# Tuning a minibinder against 3-hydroxyacyl-ACP dehydratase

The target is 3-hydroxyacyl-ACP dehydratase from Actinomycetes.

Target sequence: MATAFPIRRDSRRLPLVAVDHIEAVEGGFTGRKRVTADDPYLAGHFPSLTVYPGVFLIESLQQMLELHLDGALGGVELVRIDSARFSSPALAGDDVRFDVTLTDDGTHLTTRADCSTGGRRCARINATWRHRT

Starting binder: GLEDVKVELIVFPGIRNIYIVLVDIEAKRELTKEEKEEIVRKVKEQLKKEFGEDAKILLVDMPDYGKLLDLELIIYVDPN

In silico complex, binder last:
Amino acid sequence: MATAFPIRRDSRRLPLVAVDHIEAVEGGFTGRKRVTADDPYLAGHFPSLTVYPGVFLIESLQQMLELHLDGALGGVELVRIDSARFSSPALAGDDVRFDVTLTDDGTHLTTRADCSTGGRRCARINATWRHRT
Amino acid sequence: GLEDVKVELIVFPGIRNIYIVLVDIEAKRELTKEEKEEIVRKVKEQLKKEFGEDAKILLVDMPDYGKLLDLELIIYVDPN
């Protein structure tokens, strides 16, 4: 009997593009990602409801952090998710704003991110990273 | 158990040799906490076979927006 779940790979050969824009601010940065209706992963799950997965918010956060660091030291590696709370879904058509506080203690980077759309909170994600070197 | 539950793993490339795995669970009933934990355990074991025993696999608890979507997260596969 099969003990493995089916695996489907997204046919795109490029990484998910999970960030549109960032801006540096005091203590960190802000970022934005518009969730598109044409994302192939959304079309395949619930035709009447298109939700941007919470996991993609974490990928968005990493891509924004790497842009903020301007690619220094070969990017970052996620060490752990210190906390993640997902309070409402981001849907196709939403413009998701990330407000990120960044702390660097020389060994690790810590992000505290508040994700919202139209003033409504989507998530709060606290994560610890290190430079990949 | 899980005979009436359909599970599929959908893999997306992330940046920096990272793979993002969505765990798509389709069920016509609400799953217990124990059943969800069993699925997570099986997924982790399968992903180590797929990406290597040294792969770093990080899970994030996904919210249950009703019964329409129940997702699990794999953020990093770092073969070292």

All structures and binding effects described here are computed predictions, not measurements.

## 1. p.Val7Tyr + p.Tyr65Met + p.Tyr76Lys

Binder Val7 rests on target Phe5, binder Tyr65 on target Ser88 and Pro89, and binder Tyr76 on target Glu77 and Leu78. Does replacing them weaken binding?

Yes, predicted binding is weaker, and the start remains the running best. The variant has no reliable bound pose, so contacts cannot single out a cause.

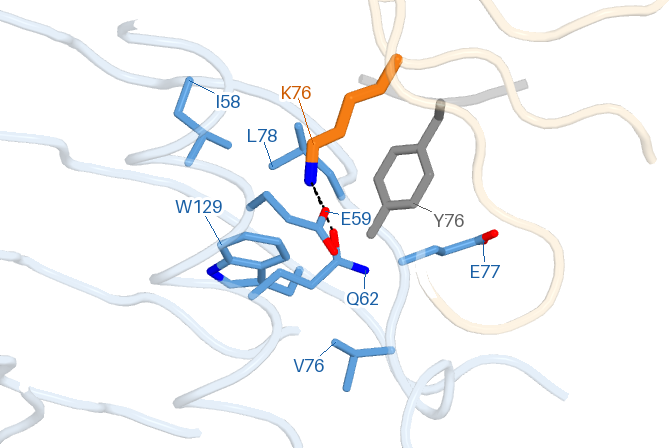
The p.Tyr76Lys site, with the old side chain gray, the new one orange, and target residues including Glu77 and Leu78 blue. In every panel, a dashed line is a polar contact in that particular model; a bond that most other predictions lack is treated as absent in the text.

## 2. p.Phe12Arg + p.Tyr65Trp + p.Leu68Met

Binder Phe12 sits against target Asp10, Tyr41 and Phe56. It changes along with binder Tyr65 and Leu68, the latter touching target Leu49. Is this variant a stronger binder?

No, it is predicted to be weaker, and its placement is uncertain. Putting a charge among aromatic rings may be costly, though the other replacements could contribute.

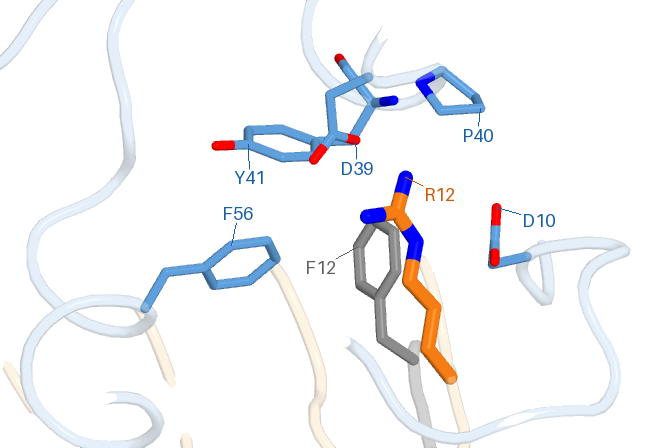
The p.Phe12Arg site near target Asp10, Tyr41 and Phe56, with the variant laid onto the earlier pose.

## 3. p.Val60Ile + p.Met62Phe + p.Tyr65Gly

Binder Val60 touches target Ile58 and Phe86, and binder Met62 meets target Pro53 and Gly54. With both enlarged and the binder's Tyr65 ring removed, can this variant out-bind the running best?

No, the prediction is a tie, so the start stays. Binder Ile60 meets target Ile58 and Ile81, while binder Phe62 and Gly65 make no lasting contact. Those loop contacts appear dispensable in this pose.

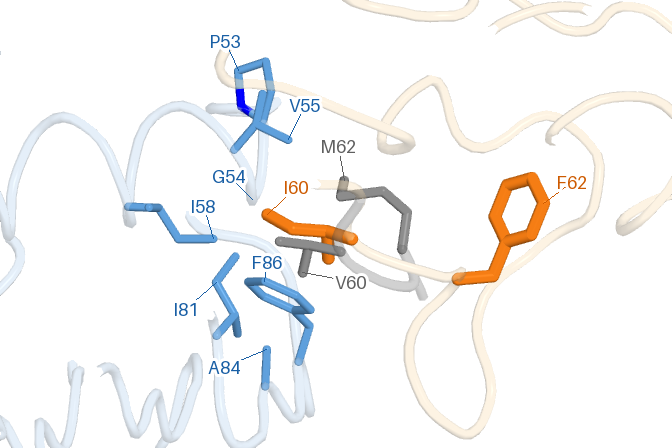
The p.Val60Ile + p.Met62Phe sites, with target Pro53, Ile58, Ile81 and Phe86.

## 4. p.Val11Glu + p.Asp78Tyr

Binder Val11 forms backbone hydrogen bonds with target Arg8 and Asp10. Binder Asp78 makes a salt bridge to target Arg132 but sits near the like-charged target Glu77. Do these replacements weaken binding?

Yes, computed binding falls, and no dependable pose emerges. Disturbed strand pairing or a lost salt bridge could be responsible.

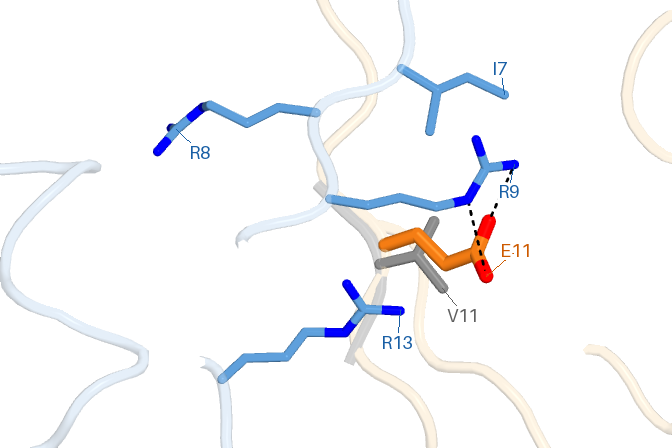
The p.Val11Glu site beside target Arg8, Arg9 and Arg13.

## 5. p.Leu58Asn + p.Leu69Gly

Binder Leu58 leans on target Leu78, and binder Leu69 on target Phe46. Is the variant without these leucines stronger?

No, it is expected to bind about as well, and is not kept. Neither new residue holds a contact, and binder Asp24 lets go of target His45. Both leucines seem to contribute little here.

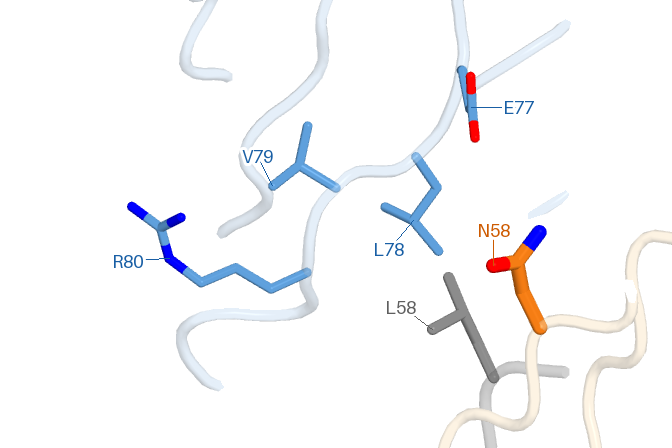
The p.Leu58Asn site near target Glu77, Leu78 and Arg80.

## 6. p.Lys42Ile + p.Asp61Gln

Lys42, on the binder's helix, lies against target Phe5, while Asp61, on its third strand, only grazes target Phe86. Can a variant without these charges out-bind the running best?

Yes, by a large predicted margin, and it becomes the running best. Binder Ile42 covers target Thr3 and Phe5, and binder Gln61 settles against target Phe86. The pose shifts: binder Asn17 gains a hydrogen bond to the backbone of target Leu78, while binder Pro13 leaves target Pro15 and Leu16. Uncharged side chains probably suit the two phenylalanines better, but neither replacement can take sole credit.

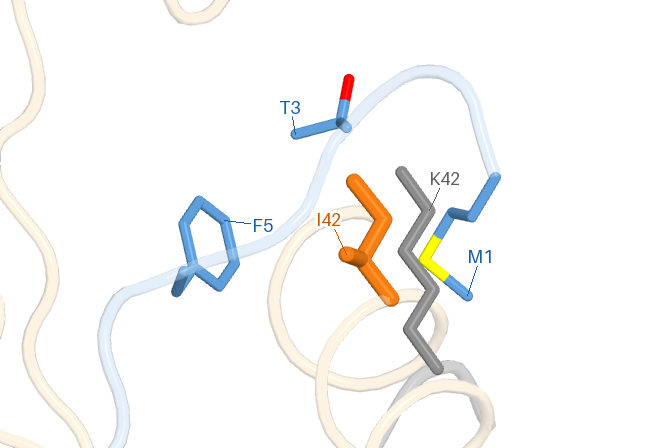
The p.Lys42Ile site with target Met1, Thr3 and Phe5.

## 7. p.Ile10Arg + p.Gly14Lys + p.Tyr76Phe

Binder Ile10 touches target Arg8, binder Gly14 brushes target Glu59, and binder Tyr76 now meets target Leu78 and Arg80. Does changing them make a weaker binder?

No, a stronger one in the prediction, and all three replacements carry forward. Binder Phe76 stays on target Leu78, a plausible match for a ring without a hydroxyl. The rest looks less helpful. Binder Arg10 lies beside the similarly charged target Arg8, binder Lys14 finds no stable partner, and binder Ile15 loses its hydrogen bond to target Glu59.

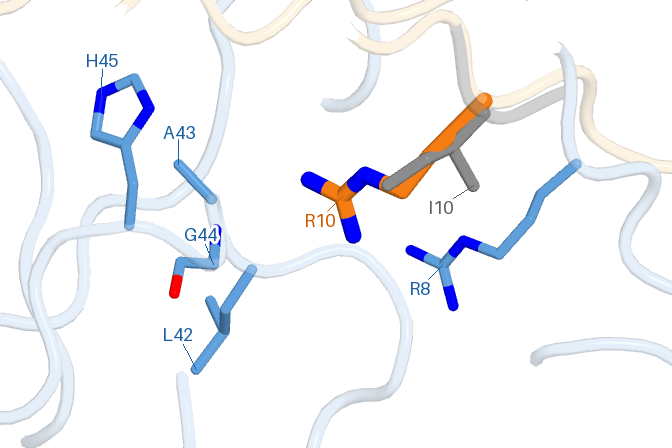
The p.Ile10Arg site near target Arg8 and His45.

## 8. p.Arg10Ile + p.Lys14Gly

These replacements undo binder Arg10, next to target Arg8, and the unpartnered binder Lys14. Is the resulting variant stronger?

Yes, predicted binding improves, making this the running best. Binder Ile10 meets target Tyr41, binder Phe12 and Pro13 reach target Pro15, and binder Ile15 adds target Leu14. Relief of charge repulsion, or glycine's flexibility in the loop, may help.

This design differs from variant 6 only by p.Tyr76Phe, which isolates that replacement as a predicted gain.

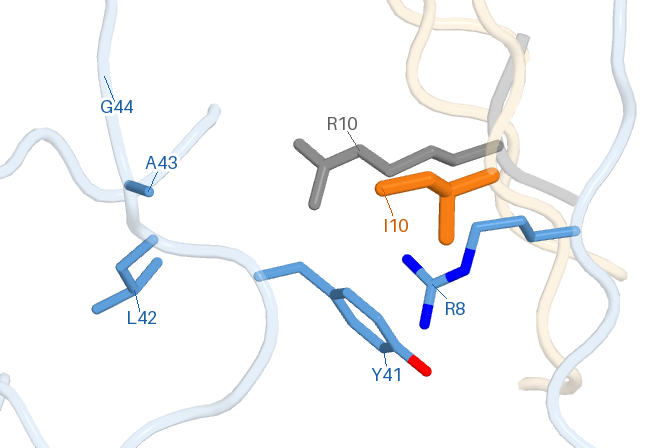
The p.Arg10Ile site with target Arg8 and Tyr41.

## 9. p.Asn17Val + p.Asp70Ser

Binder Asn17 hydrogen-bonds to target Gln62 and the backbone of target Leu78, and binder Asp70 to target His45. Can replacing them beat the running best?

No, modelled binding falls far short. Binder Val17 still touches target Glu77, but its side chain cannot hydrogen-bond. Binder Ser70 contacts target Phe46 instead of His45. The missing polar links probably explain the drop.

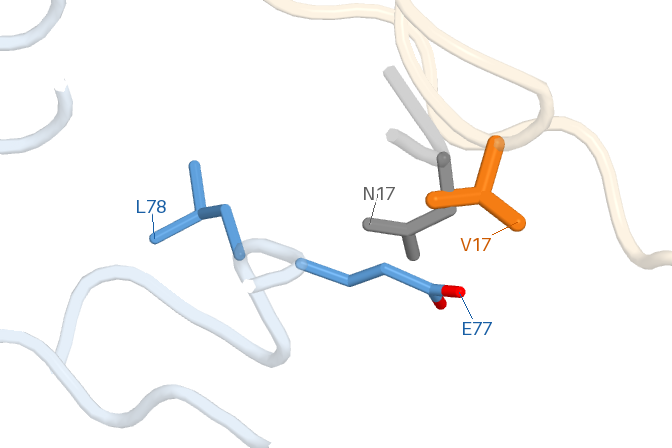
The p.Asn17Val site by target Glu77 and Leu78, with the old binder laid onto the new pose.

## 10. p.Glu50Gln + p.Ile74Leu

Binder Glu50 forms a salt bridge with target Arg9, and binder Ile74 nestles against target Val55 and Ile58. Do these replacements weaken binding?

Yes, the prediction is weaker. Neutral binder Gln50 loses the bridge and merely skims target Ile7, while binder Leu74 keeps the same partners. The lost charge pair is the simplest explanation, although leucine's different branching may matter too.

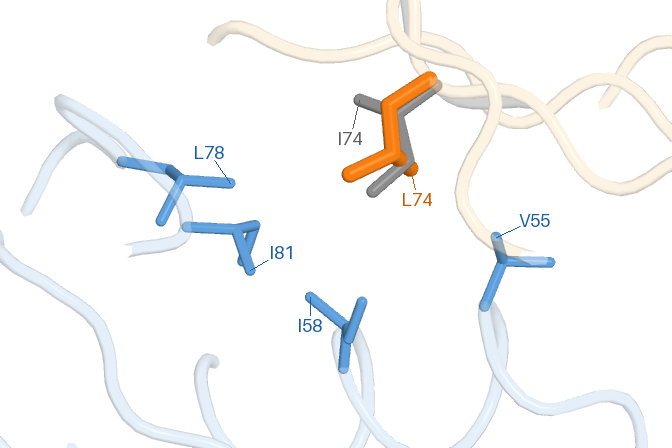
The p.Ile74Leu site among target Val55, Ile58, Leu78 and Ile81.

## 11. p.Leu9Ile + p.Tyr65Phe + p.Ile74Leu

Binder Leu9 lies on target Phe5 and Ile7 and pairs its backbone with target Pro6 and Arg8. Binder Tyr65 now touches target His45 and Phe46, and binder Ile74 sits on target Val55 and Ile58. Is this variant stronger?

No, it is predicted to be far weaker. Binder Ile9 and Leu74 retain their partners, but binder Phe65 loses its hold, and binder Ile10 leaves target Tyr41. The contacts do not clearly explain so large a loss; small shape changes may add up.

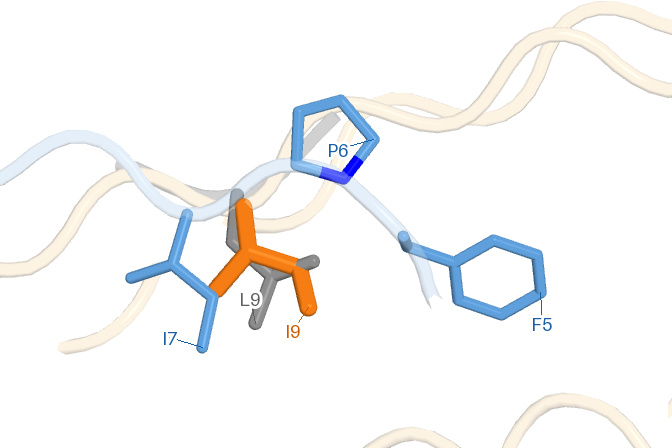
The p.Leu9Ile site against target Phe5, Pro6 and Ile7.

## 12. p.Leu9Asp + p.Phe12Arg + p.Arg16Asn

Binder Leu9 covers target Phe5 and Ile7, binder Phe12 meets target Pro15, Tyr41 and Phe56, and binder Arg16 forms a salt bridge with target Glu66. Can this variant out-bind the running best?

No, it falls far short in the prediction, with no trustworthy pose. Charges at two hydrophobic positions are a likely burden, as is removing the bridging arginine.

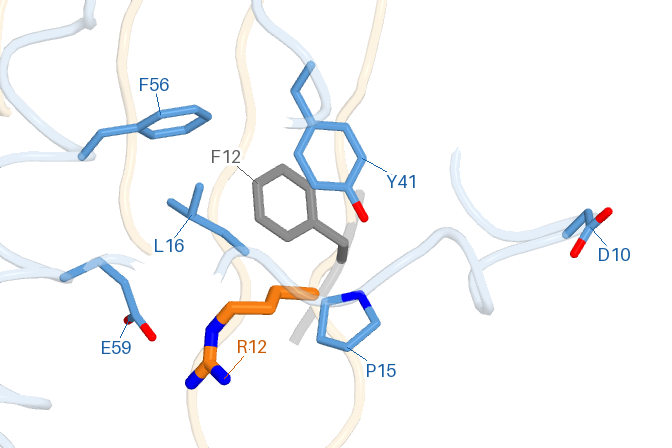
The p.Phe12Arg site with target Pro15, Tyr41 and Phe56.

## 13. p.Val11Gln + p.Arg16Tyr + p.Tyr19Lys

Binder Val11 pairs with the backbone of target Arg8 and Asp10, binder Arg16 engages target Glu66 and Arg132, and binder Tyr19 just reaches target Arg9. Does replacing them weaken binding?

Yes, computed binding is much weaker, and the pose is too uncertain to read. Tyrosine cannot maintain the salt bridge, and lysine might repel target Arg9, but neither effect is isolated.

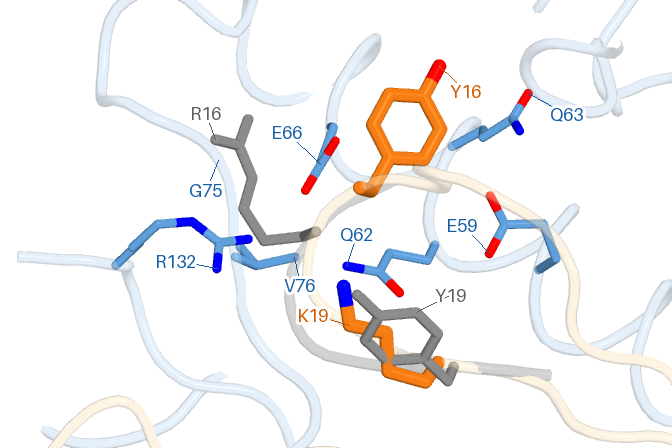
The p.Arg16Tyr + p.Tyr19Lys sites, with target Gln62, Glu66 and Arg132.

## 14. p.Leu9Phe + p.Phe51Leu + p.Phe76Leu

Binder Leu9 contacts target Phe5 and Ile7, binder Phe51 target Arg9, and binder Phe76 target Leu78. Does exchanging leucine and phenylalanine give a stronger binder?

No, predicted binding is far weaker. The binder's first strand slides along the target: binder Phe9 now pairs with target Arg12, and binder Val11 loses its backbone bonds to target Arg8 and Asp10. Binder Leu76 has no consistent contact. A ring at binder position 9 may be too bulky for the original alignment.

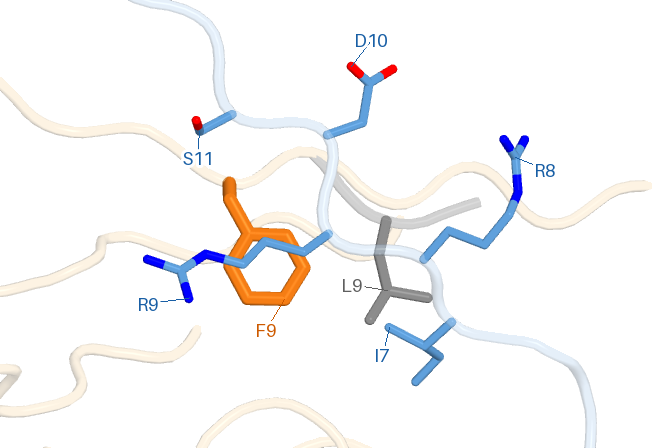
The p.Leu9Phe site near target Ile7, Arg9 and Ser11, with the old binder laid onto the new pose.

## 15. p.Ile15Leu + p.Asp70Arg + p.Phe76Tyr

Binder Ile15 fits among target Leu14, Glu59, Gln62, Gln63 and Glu66. Binder Asp70 bonds to target His45, and binder Phe76 rests on target Leu78. Can this variant beat the running best?

No, it is expected to fall well short, by a large margin. Binder Leu15 stops packing against target Leu14 and Glu59, binder Arg70 turns to target Tyr41 and Leu49, and binder Tyr76 adds target Arg80. Restoring tyrosine undoes an earlier predicted gain, and the other replacements may deepen the loss.

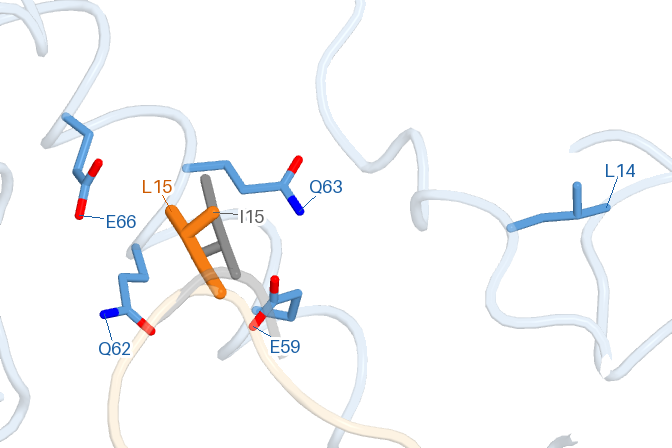
The p.Ile15Leu site among target Leu14, Glu59, Gln62 and Glu66.

## 16. p.Leu22Ala + p.Asp24Ala

On the binder's second strand, Leu22 presses on target Pro53 and Phe56, and Asp24 on target His45. Does trimming both weaken binding?

Yes, modelled binding drops sharply. Binder Ala22 reaches only target Pro53, binder Ala24 touches target His45 and Phe46, and the pose moves. Alanine is probably too short to cover target Phe56, though the missing aspartate could also count.

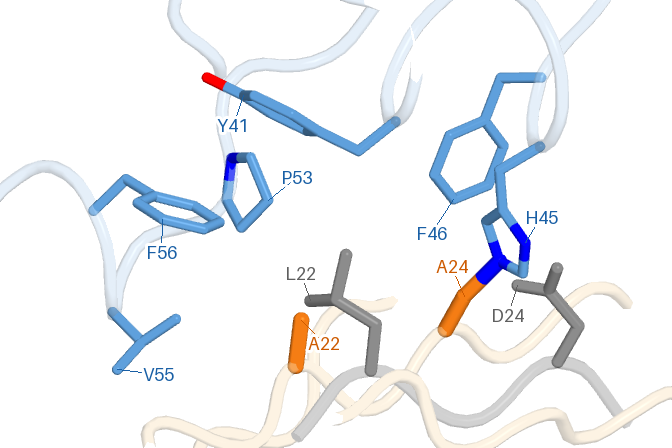
The p.Leu22Ala + p.Asp24Ala sites facing target His45, Phe46, Pro53 and Phe56.

## 17. p.Ile10Arg + p.Asn80Val

Binder Ile10 lies against target Tyr41, while the binder's terminal Asn80 has no regular partner. Is this variant stronger?

No, it is predicted to be much weaker. Binder Arg10 hydrogen-bonds to the backbone of target Tyr41 and Ala43 but again sits beside target Arg8. Binder Val80 scarcely reaches target Arg132. Repulsion between the arginines would fit variant 8 as well, and suggests that variant 7 improved despite its arginine.

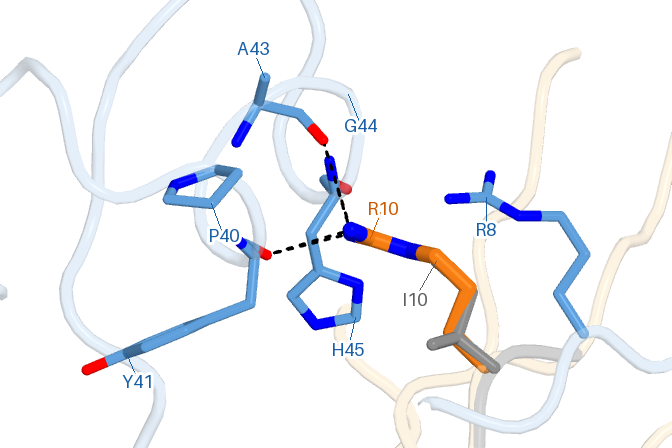
The p.Ile10Arg site near target Arg8, Tyr41 and Ala43.

## What this target wants from a binder

The best design is variant 8, which carries p.Lys42Ile + p.Asp61Gln + p.Tyr76Phe and is predicted to bind far better than the start.

Final binder: GLEDVKVELIVFPGIRNIYIVLVDIEAKRELTKEEKEEIVRIVKEQLKKEFGEDAKILLVQMPDYGKLLDLELIIFVDPN

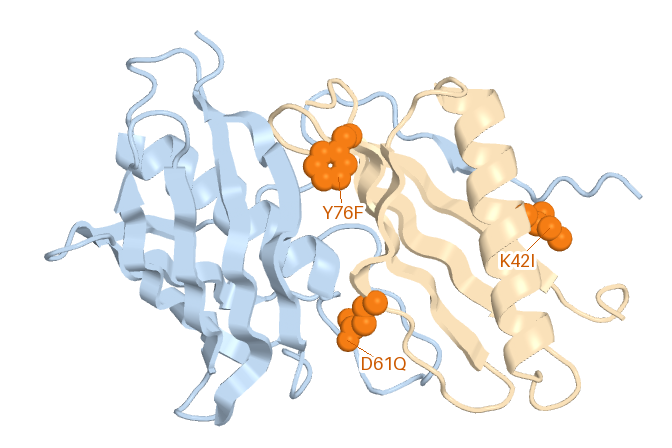
The final complex, with the target pale blue, the binder pale orange, and side chains that differ from the start as orange spheres.

The predictions favor a binder strand that pairs, through Leu9 and Val11, with the backbone of target Pro6, Arg8 and Asp10. Beside it, hydrophobic binder residues Ile10, Phe12, Ile20, Leu22 and Ile74 cover target Tyr41, Pro53, Val55, Phe56 and Ile58. Uncharged binder Ile42 and Gln61 are favored as a pair against target Phe5 and Phe86. The clearest single preference is phenylalanine over tyrosine at binder position 76, next to target Leu78.

Around this core, the favored design tucks binder Ile15 against the target helix and keeps its polar links: binder Arg16 to target Glu66, binder Asn17 to target Gln62 and Leu78, binder Glu50 to target Arg9, and binder Asp70 to target His45.

The predictions argue against charges at binder positions 9 to 12, reshaping binder Leu9, trimming the second strand, or removing those polar links. These warnings come from combined replacements, so each is an inference. Binder positions 58, 60, 62, 65 and 69 tolerate some changes in the starting pose, but that freedom may not survive once the pose shifts.